The target is a C-type lectin domain-containing protein from Protacanthopterygii.

Target sequence: MYFLLVLPAPDQLTVDSVDTTSAAVSWSQPPGLDQTQHQYQISYHCPGTEPHITTTSSPSITLSDLKPATEYSVTVCTVLENGKQSQLVSTTFTTILPAPDQLTVDSVDTTSAAVSWNQPPGLDQTQHHYQISYRCSGTEPHIATTSSHSITLSDLQPATQYSVTVCTVLENGKQSQLVSTTFTTRSCPEGWRRFGCSCYYLSTERKSWEESRQDCLERGADLVIINSEEEQTFINGFKSVSYVWIGLTDSVTEGTWKWVDGTPLTTPR

Starting minibinder sequence: MKMEAFLEIGSNILSAITKDGKYVYLKLPSTDKNGKPIYKIYEGPDDEAKEEIKKFKKKNKAKFIAIMKAR

Structure prediction before any mutation:
């Protein structure tokens, strides 16, 4: 049988599916080759690398062991037994960005929780970080980022269920799918009252400011800082006492008032 | 001189006192347009603060109950 001057190329090269490390591609057999021994040569690569080359007699192939979150070029041609090749057909695809693995709640306290996850495989050579989103029902999510594979969530409401999600984020802003879990913060200790994201306690013995502050610190607390009118109103609800120490002093620099967390007192002139 | 602030429960008045019972008066006058507390510092008391200090000297020896907030 005399062969045509031009060998027909595969038609309709299609990317059928893509995951994090593989892709399925297919094409149509060229017309006129039903009675002719032939194969297809597939070449694929990402930029700056040598092509991988493979052959098949099927009009489809699954490409394996690909790098995640990576654009690949793929070409296909028809190859005869004598080594003649058709022209190439080409397309591109991008593998999926893998999500973090095994999002785990490591510990939970009254106003904090520690969560961790595993770095997704295949990103050792790729700049990335994680975006964490957490919320309780009916609130806007809080957003945090880290390059670590763990984070401590702080300023949480006591006795409250939170949902938390994590995704991988690349330098270019691409995000993976989300992984999610939930946890519930512990209740305030017995004898403490909840307000907002905090537990408050009224001591039982009158002491100097310094002694009072030391007592607070020994209990895992500090003297109160008044951050809002609502907090002031809550504090004024402790009707069993007339006067209380608060966490405000000018002892570091005379005339310069600071709260115990180091923030300055806000004063108008 | 080192001063520490205390709150009279049920009022918008902050006061400050040294360990020896001398005082500076801090008045909590209002909130700003964003809802944050605004404090006005007085170096010397007005007549209302003088009466509170007089009651304080009779009643207390610079020792109070603490209100604490978990960290």
């Amino acid at each position: 049988m005399y062969f045509l001057l031009v060998l027909p190329a595969p038609d309709q090269l299609t990317v059928d599916s893509v995951d994090t490390t593989s892709a399925a591609v297919s094409w149509s057999q060229p017309p006129g080759l039903d009675q002719t021994q032939h194969q297809y040569q597939i070449s694929y690569h990402c930029p700056g690398t040598e092509p991988h080359i493979t052959t098949t007699s099927s009009p489809s192939i699954t490409l394996s062991d690909l790098k995640p979150a990576t654009e690949y070029s793929v070409t296909v041609c028809t190859v005869l037994e004598n080594g003649k090749q058709s022209q190439l057909v080409s397309t591109t695809f991008t593998t999926i960005l893998p999500a973090p693995d095994q999002l785990t709640v490591d510990s939970v306290d009254t106003t904090s929780a520690a969560v961790s996850w595993n770095q997704p495989p295949g990103l050792d050579q790729t700049q990335h970080h994680y975006q964490i989103s957490y919320r309780c029902s009916g609130t806007e999510p809080h957003i945090a980022t880290t390059s670590s594979h763990s984070i401590t969530l702080s300023d949480l409401q006591p006795a409250t269920q939170y949902s938390v999600t994590v995704c991988t984020v690349l330098e270019n802003g691409k995000q993976s799918q989300l992984v999610s879990t939930t946890f519930t913060t512990r209740s305030c200790p017995e004898g403490w009252r909840r307000f907002g994201c905090s537990c408050y306690y009224l001591s039982t013995e009158r002491k100097s400011w310094e002694e009072s502050r030391q007592d607070c610190l020994e209990r895992g607390a500090d003297l109160v800082i008044i951050n809002s009118e609502e907090e002031q109103t809550f504090i004024n609800g402790f009707k069993s006492v007339s006067y209380v120490w608060i966490g405000l002093t000018d002892s570091v620099t005379e005339g310069t008032w600071k709260w115990v967390d180091g923030t300055p007192l806000t004063t108008p002139r | 001189m080192k001063m520490e602030a205390f709150l009279e429960i049920g009022s918008n008045i902050l006061s400050a006192i040294t360990k020896d019972g001398k005082y500076v008066y801090l008045k909590l006058p209002s909130t700003d347009k964003n809802g944050k507390p605004i404090y006005k510092i007085y170096e010397g008391p007005d007549d209302e603060a003088k009466e509170e200090i007089k009651k304080f000297k009779k009643k207390n020896k610079a020792k109070f109950i603490a209100i604490m907030k978990a960290r």

All structures and binding effects described here are inferred by computation rather than observed.

Step 1 applies p.Ala5Leu, p.Ala16Phe and p.Met68Leu, following which the target is predicted to be bound far worse than by the starting design, which remains the incumbent. In that design, binder Ala5 lies against target Ile246 and Leu248, Ala16 meets target Trp257, and Met68 reaches target Trp192, Tyr201 and Cys216. The variant cannot be placed reliably. Added bulk or branching may crowd these sites, but no single edit can be blamed.

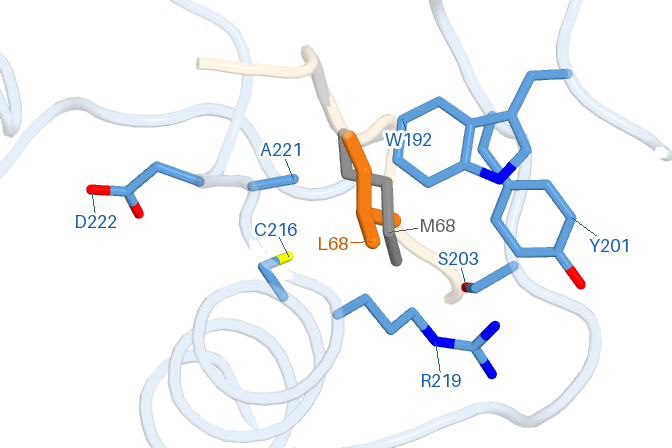
Close-up of p.Met68Leu near target Trp192, Tyr201 and Cys216, with the old side chain gray, the new one orange and target residues blue. Only one of the repeated predictions is pictured each time, with dashes for its possible hydrogen bonds; the text follows the consensus of the predictions, so the two can differ.

Step 2 introduces p.Lys2Tyr, p.Glu8Arg and p.Arg71Ile, and scoring suggests essentially unchanged binding, so the incumbent stays. Binder residue 2 still touches target Ser251, residue 8 still meets target Tyr243 despite its reversed charge, and residue 71 keeps its backbone hydrogen bond to target Gly220. These contacts seem not to require the original charges.

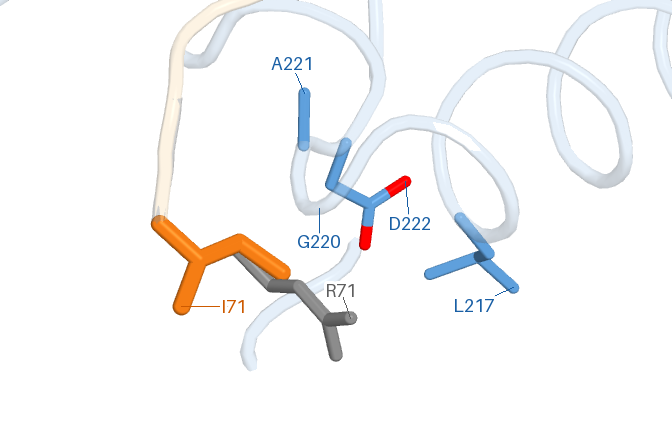
Edit p.Arg71Ile beside target Gly220, Ala221 and Asp222.

Step 3 combines p.Phe6Asn and p.Ile38Val, and scoring places the variant below the incumbent in predicted binding. Binder Phe6 rests against target Tyr243 and Trp245, whereas the small, polar Asn6 finds no lasting partner. Binder residue 38 shifts from target Pro268 to Thr267. The lost aromatic contact is a plausible cause, and both edits are dropped.

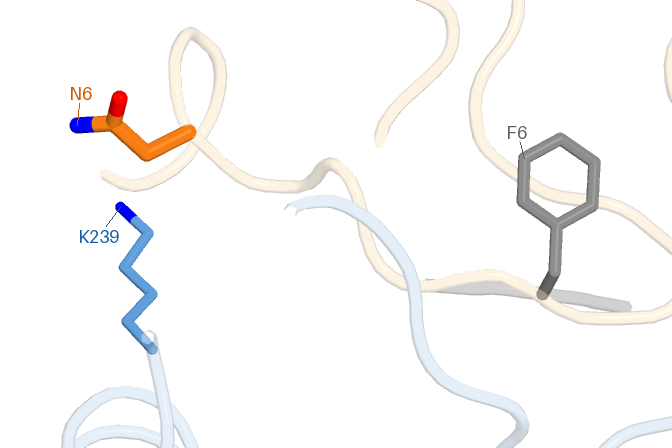
Edit p.Phe6Asn with target Lys239, the old binder overlaid on the new pose.

Step 4 makes p.Glu4Tyr and p.Lys63Glu, whose predicted effect is to boost binding. Binder Glu4, in a loop, touches target Trp209 and Trp245 but sits near the like-charged target Glu210. Tyr4 keeps the tryptophan contacts, hydrogen-bonds to Glu210 and extends to target Thr249 and Ser251. Binder Glu63 retains contact with target Arg206 and Lys207, now with a complementary charge, although it approaches target Glu211. Either edit may contribute, and both enter the new incumbent.

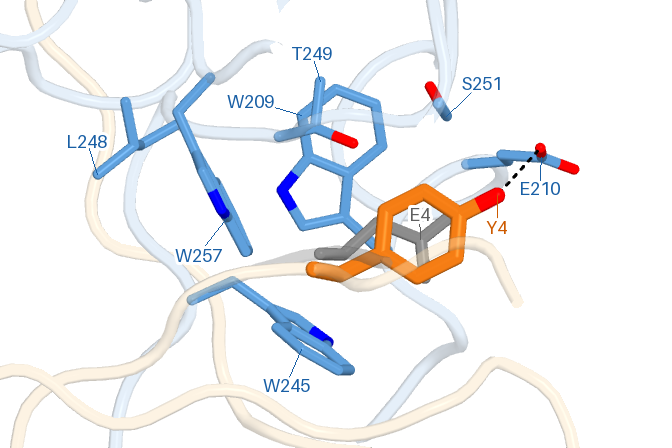
Edit p.Glu4Tyr among target Trp209, Glu210, Trp245, Thr249 and Ser251.

Step 5 brings p.Ile17Phe and p.Phe56Leu, after which the target is expected to be bound worse than by the incumbent. Binder Ile17, on a strand, touches target Trp245, and Phe56, on the helix, touches target Tyr243. Neither replacement maintains contact, suggesting that shape matters here as well as hydrophobicity. The pair is discarded.

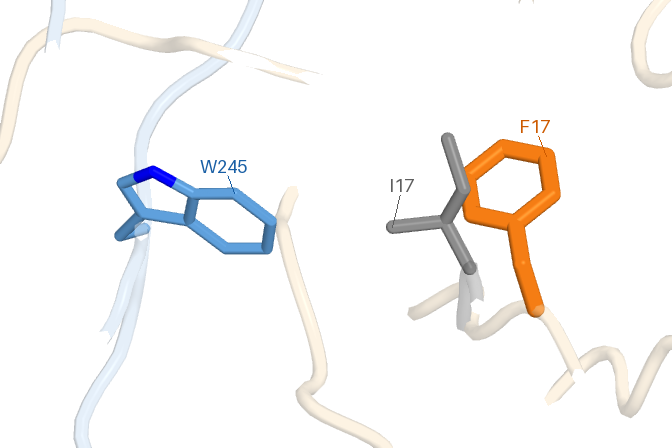
Edit p.Ile17Phe near target Trp245.

Step 6 tests p.Asn12Thr, p.Ala16Glu and p.Ala62Pro; scoring suggests poorer binding, and none is retained. Binder Thr12 firms up a marginal contact with target Gln232, and Pro62 meets target Trp245 as alanine does. Binder Glu16, however, loses target Trp257, and neighbouring Ile17 loses target Trp245. A carboxylate may be a poor partner for the indole face that Ala16 touches.

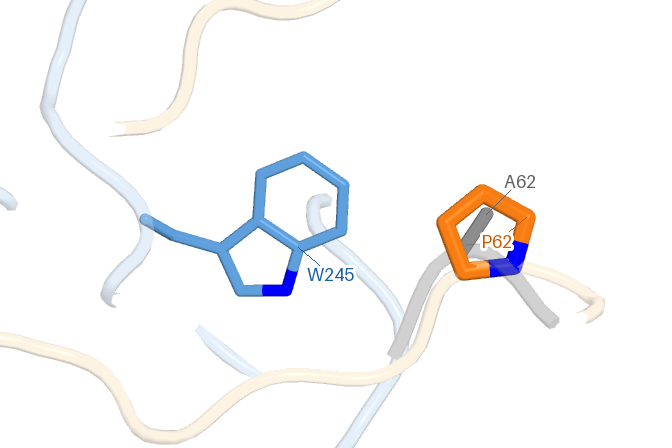
Edit p.Ala62Pro next to target Trp245.

Step 7 pairs p.Asn12Arg with p.Ile65Lys, and the variant is computed to fall far below the incumbent, which stands. Binder Asn12 only grazes the target, but Ile65 sits on a strand against target Leu202 and Val241 and forms a backbone hydrogen bond with target Trp245. No dependable pose emerges for the variant. Burying a lysine charge in that partly hydrophobic site is a likely cost, though an effect of Arg12 cannot be excluded.

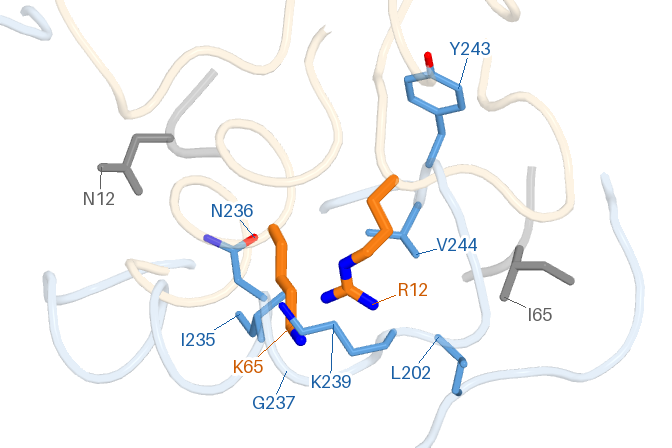
Edits p.Ile65Lys and p.Asn12Arg near target Leu202, Asn236 and Val244, the variant superimposed on the earlier design's pose.

Step 8 introduces p.Ala5Arg and p.Lys59Arg, which are predicted to reduce binding sharply and are not kept. Binder Ala5 makes backbone hydrogen bonds with target Ile246 and Leu248. Arg5 forfeits these and lies instead against target Trp209, Trp245 and Trp257, while binder residues 1 to 3 lose contacts. Binder Arg59 has no stable partner. Taken with Leu5 in step 1, this suggests that position 5 has little room.

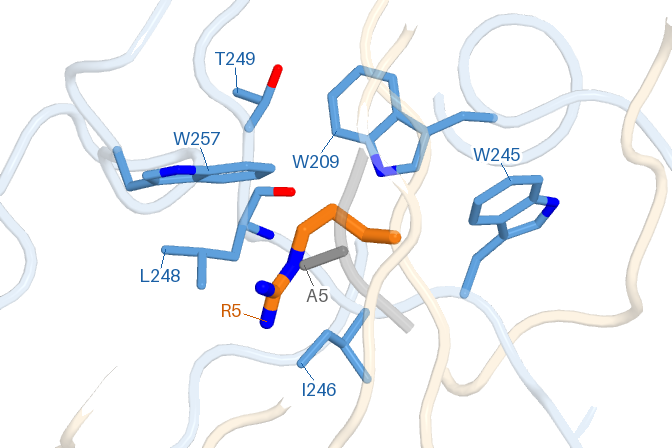
Edit p.Ala5Arg among target Trp209, Trp245, Ile246, Leu248 and Trp257.

Step 9 applies p.Ile9Leu, p.Ala16Phe and p.Glu63Phe, following which the target is modelled as bound worse than by the incumbent. Binder Leu9 keeps target Ile235 and Val244 but exchanges Asn236 and Val241 for Leu202 and Ser240. Binder Phe16 still meets target Trp257, and Phe63 adds target Ser208 while giving up the negative charge beside target Arg206 and Lys207. The contacts single out no cause, and the incumbent is unchanged.

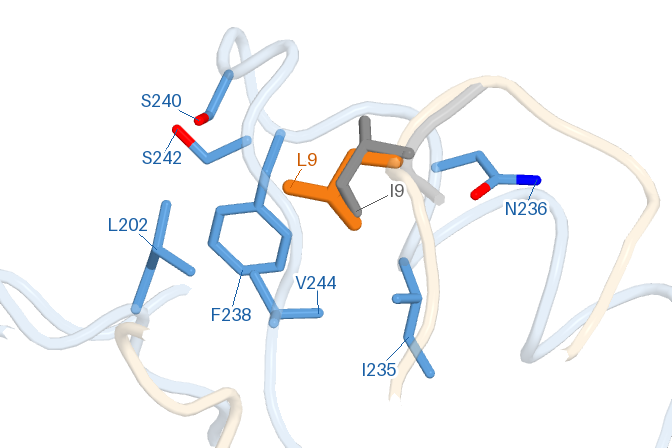
Edit p.Ile9Leu among target Leu202, Ile235, Asn236, Ser240 and Val244.

Step 10 makes p.Leu7Ala and p.Ala66Gly, and scoring suggests weaker binding, so both are set aside. Binder strand residues 7 and 66 keep their backbone hydrogen bonds to target Val244 and Ser203, respectively. The contacts therefore do not explain the decline, although smaller side chains fill less space and glycine generally destabilizes a strand.

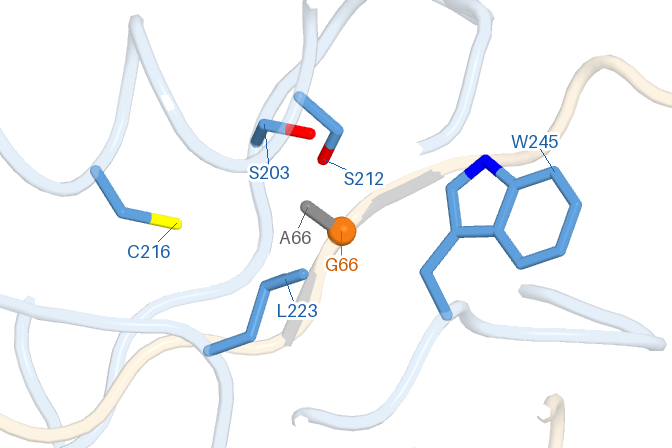
Edit p.Ala66Gly near target Ser203, Ser212 and Leu223.

Step 11 combines p.Ile65Trp and p.Ile67Asp, and scoring puts predicted binding far below that of the incumbent, which is retained. Binder Trp65 keeps most of the isoleucine's partners but loses target Leu202. Binder Ile67 occupies a hydrophobic site formed by target Val224, Ile235, Phe238 and Val244. Asp67 holds only Val244 and loses the backbone bond to Val224, probably because a carboxylate is costly to bury there.

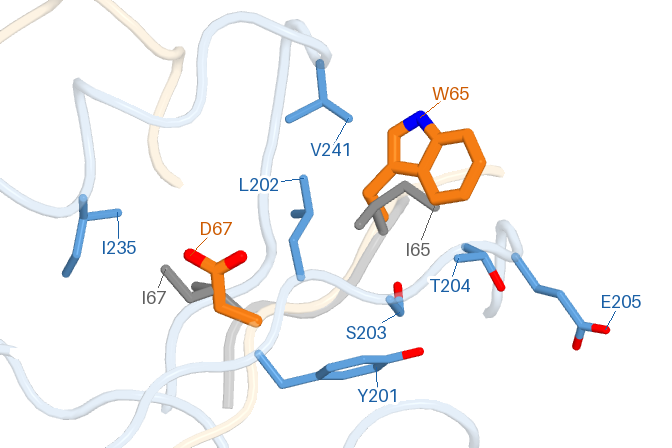
Edits p.Ile65Trp and p.Ile67Asp near target Leu202, Ile235 and Val241.

Step 12 brings p.Pro29Ile, p.Ile38Val and p.Phe64Pro, whose computed effect is to strengthen binding. Binder strand residues 29 and 38 have no persistent target contact beforehand; now Ile29 meets target Pro268 and Val38 lies along target Thr266 to Pro268. Binder Pro64 stays against target Tyr243, Val244 and Trp245, trading a backbone hydrogen bond with target Lys207 for one to Trp245. Binder Leu7 also gains target Ile235 and Ile246. Removing proline from a strand and placing one in a loop may suit the bound shape. Individual contributions are unresolved, and all three edits pass into the new incumbent.

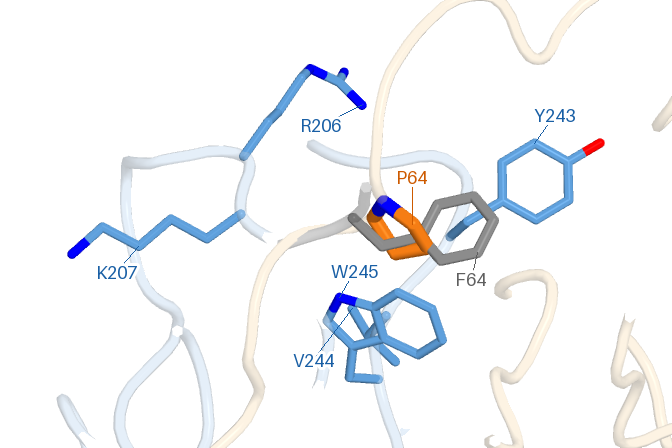
Edit p.Phe64Pro beside target Lys207, Tyr243, Val244 and Trp245.

Step 13 tests p.Tyr4Gln, p.Ile9Leu and p.Glu63Asp, after which the target is predicted to be bound worse than by the incumbent. Binder Gln4 preserves the hydrogen bond to target Glu210 but no longer reaches target Thr249 or Ser251. Binder Leu9 again loses target Asn236 and Val241, while Asp63 stays near target Lys207 and Ser208. Reduced coverage at positions 4 and 9 may be responsible, and the edits are dropped.

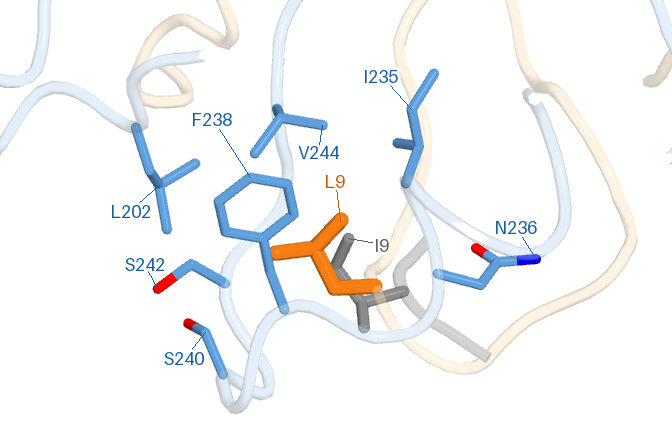
Edit p.Ile9Leu near target Ile235, Asn236, Phe238 and Val244.

Step 14 introduces p.Lys2Leu, p.Glu8Met and p.Lys40Arg, and scoring suggests about the same binding, leaving the incumbent in place. Binder Leu2 and Met8 preserve the contacts with target Ser251 and Tyr243, and Arg40 settles against target Pro268, which lysine only brushes. As with arginine in step 2, a long, flexible side chain appears sufficient at position 8.

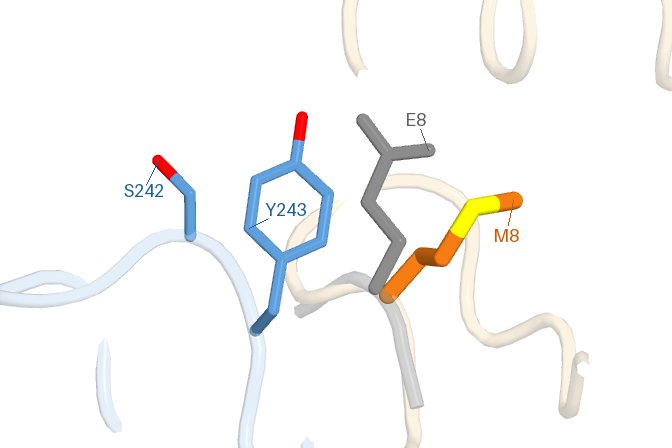
Edit p.Glu8Met beside target Ser242 and Tyr243.

Step 15 pairs p.Tyr4Ile with p.Leu7Ser; scoring ranks predicted binding below the incumbent's, and neither is kept. Binder Ile4 touches target Trp209 and Trp245 but cannot hydrogen-bond to target Glu210 and loses Thr249 and Ser251. Binder Ser7 retains its backbone bond while losing side-chain contact with target Ile235, Val244 and Ile246. Together with steps 10 and 13, this points to a preference for tyrosine at 4 and hydrophobic bulk at 7.

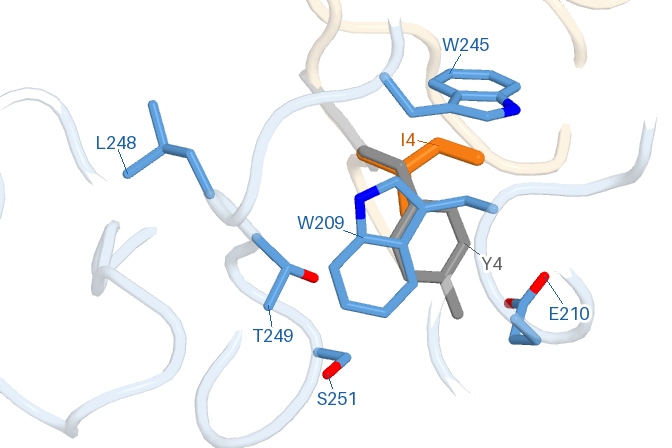
Edit p.Tyr4Ile among target Trp209, Glu210, Trp245 and Ser251.

Step 16 applies p.Glu8Tyr, p.Ile29Pro and p.Val38Ile, which are expected to reduce binding greatly and are discarded. Binder Tyr8 only skims target Tyr243, Pro29 loses target Pro268, and Ile38 loses target Thr267. The two reversions undo part of step 12, consistent with a role for Ile29 and Val38, but the accompanying tyrosine prevents a firm attribution.

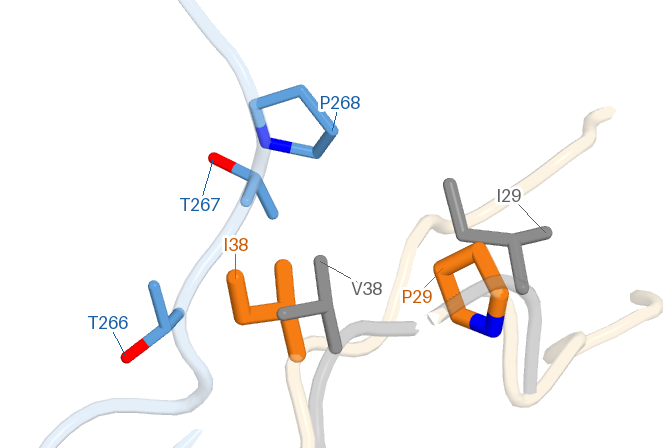
Edits p.Val38Ile and p.Ile29Pro along target Thr266, Thr267 and Pro268.

Step 17 makes p.Gly10Arg and p.Ile29Trp, following which the target is predicted to be bound about as well as by the incumbent, which stays. Binder Arg10 loses the glycine's backbone hydrogen bond to target Asn236, but binder Ile9 gains one, possibly compensating. Binder Trp29 meets target Pro268 as isoleucine does, so this site seems to accept hydrophobic side chains of different sizes.

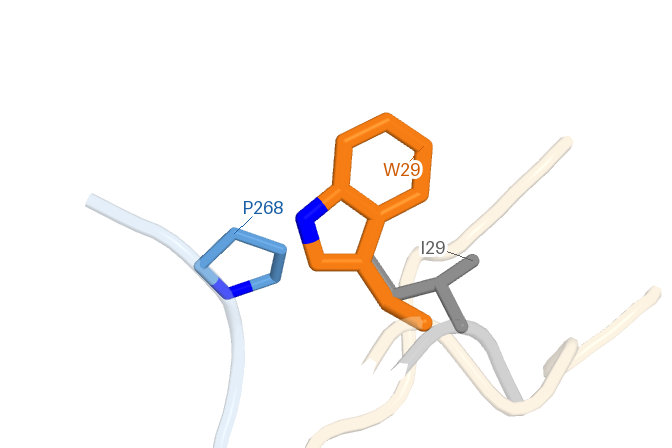
Edit p.Ile29Trp against target Pro268.

Step 18 combines p.Lys2Asp and p.Glu8Ala, and scoring suggests much poorer binding, so neither is adopted. Binder Asp2 loses target Ser251 and lies near the acidic target Asp250 and Glu254, while binder Met1 and Met3 lose backbone hydrogen bonds to that loop. Binder Ala8 no longer reaches target Tyr243. Charge repulsion would fit the earlier tolerance of tyrosine and leucine at position 2, though the shortened residue 8 may also contribute.

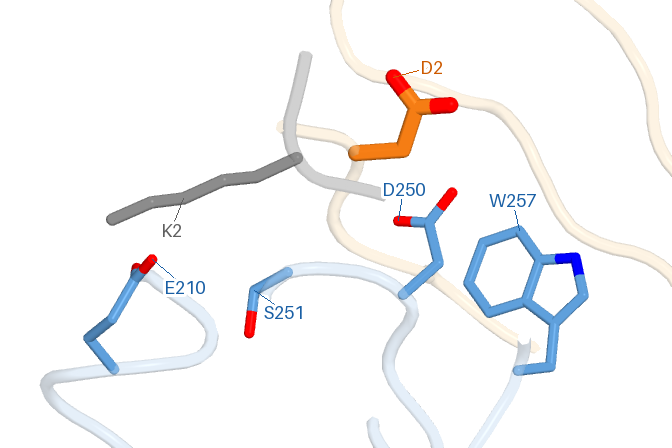
Edit p.Lys2Asp near target Glu210, Asp250 and Ser251.

The best design overall is the incumbent from step 12, carrying p.Glu4Tyr, p.Pro29Ile, p.Ile38Val, p.Lys63Glu and p.Phe64Pro. It is predicted to bind far better than the starting design, with a confidently modelled interface.

Final sequence: MKMYAFLEIGSNILSAITKDGKYVYLKLISTDKNGKPVYKIYEGPDDEAKEEIKKFKKKNKAEPIAIMKAR

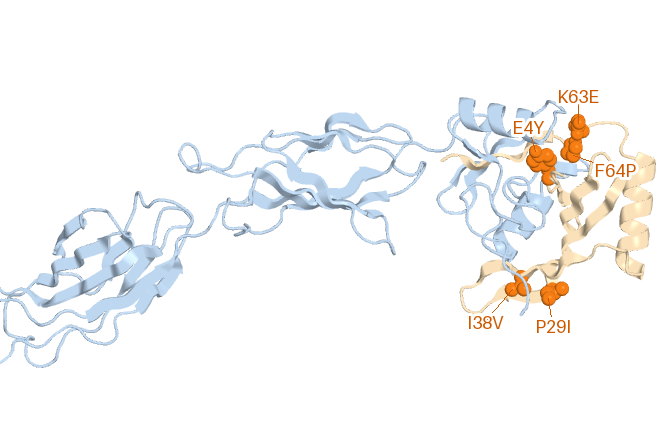
The whole final complex, with the target pale blue, the binder pale orange and side chains that differ from the start as orange spheres.

The predictions favor a binder whose residues 3 to 9 and 65 to 71 pair with the target backbone and cover its hydrophobic sites, though every side-chain preference is inferred from combined edits. In the first segment, they favor Tyr4 for target Trp209, Trp245 and Glu210, a small Ala5, an aromatic Phe6 by target Tyr243, and the aliphatic Leu7 and Ile9 around target Ile235 and Val244. Position 8 accepts long, flexible side chains regardless of charge. In the second segment, they favor Ile65 by target Leu202, Ala66, Ile67 by target Val224 and Phe238, and Met68 by target Trp192 and Tyr201, preceded by Glu63 near target Arg206 and Lys207 and by Pro64 against target Trp245. A hydrophobic residue 29 and Val38 add coverage around target Pro268, while Ala16 and Phe56 maintain contact with target Trp257 and Tyr243.

The predictions argue against charges at binder positions 65 and 67, acidic residues at 2, 4 and 16, bulk at 5, small side chains at 6 to 8, tyrosine at 8, and glycine at 66 or proline at 29 within the strands.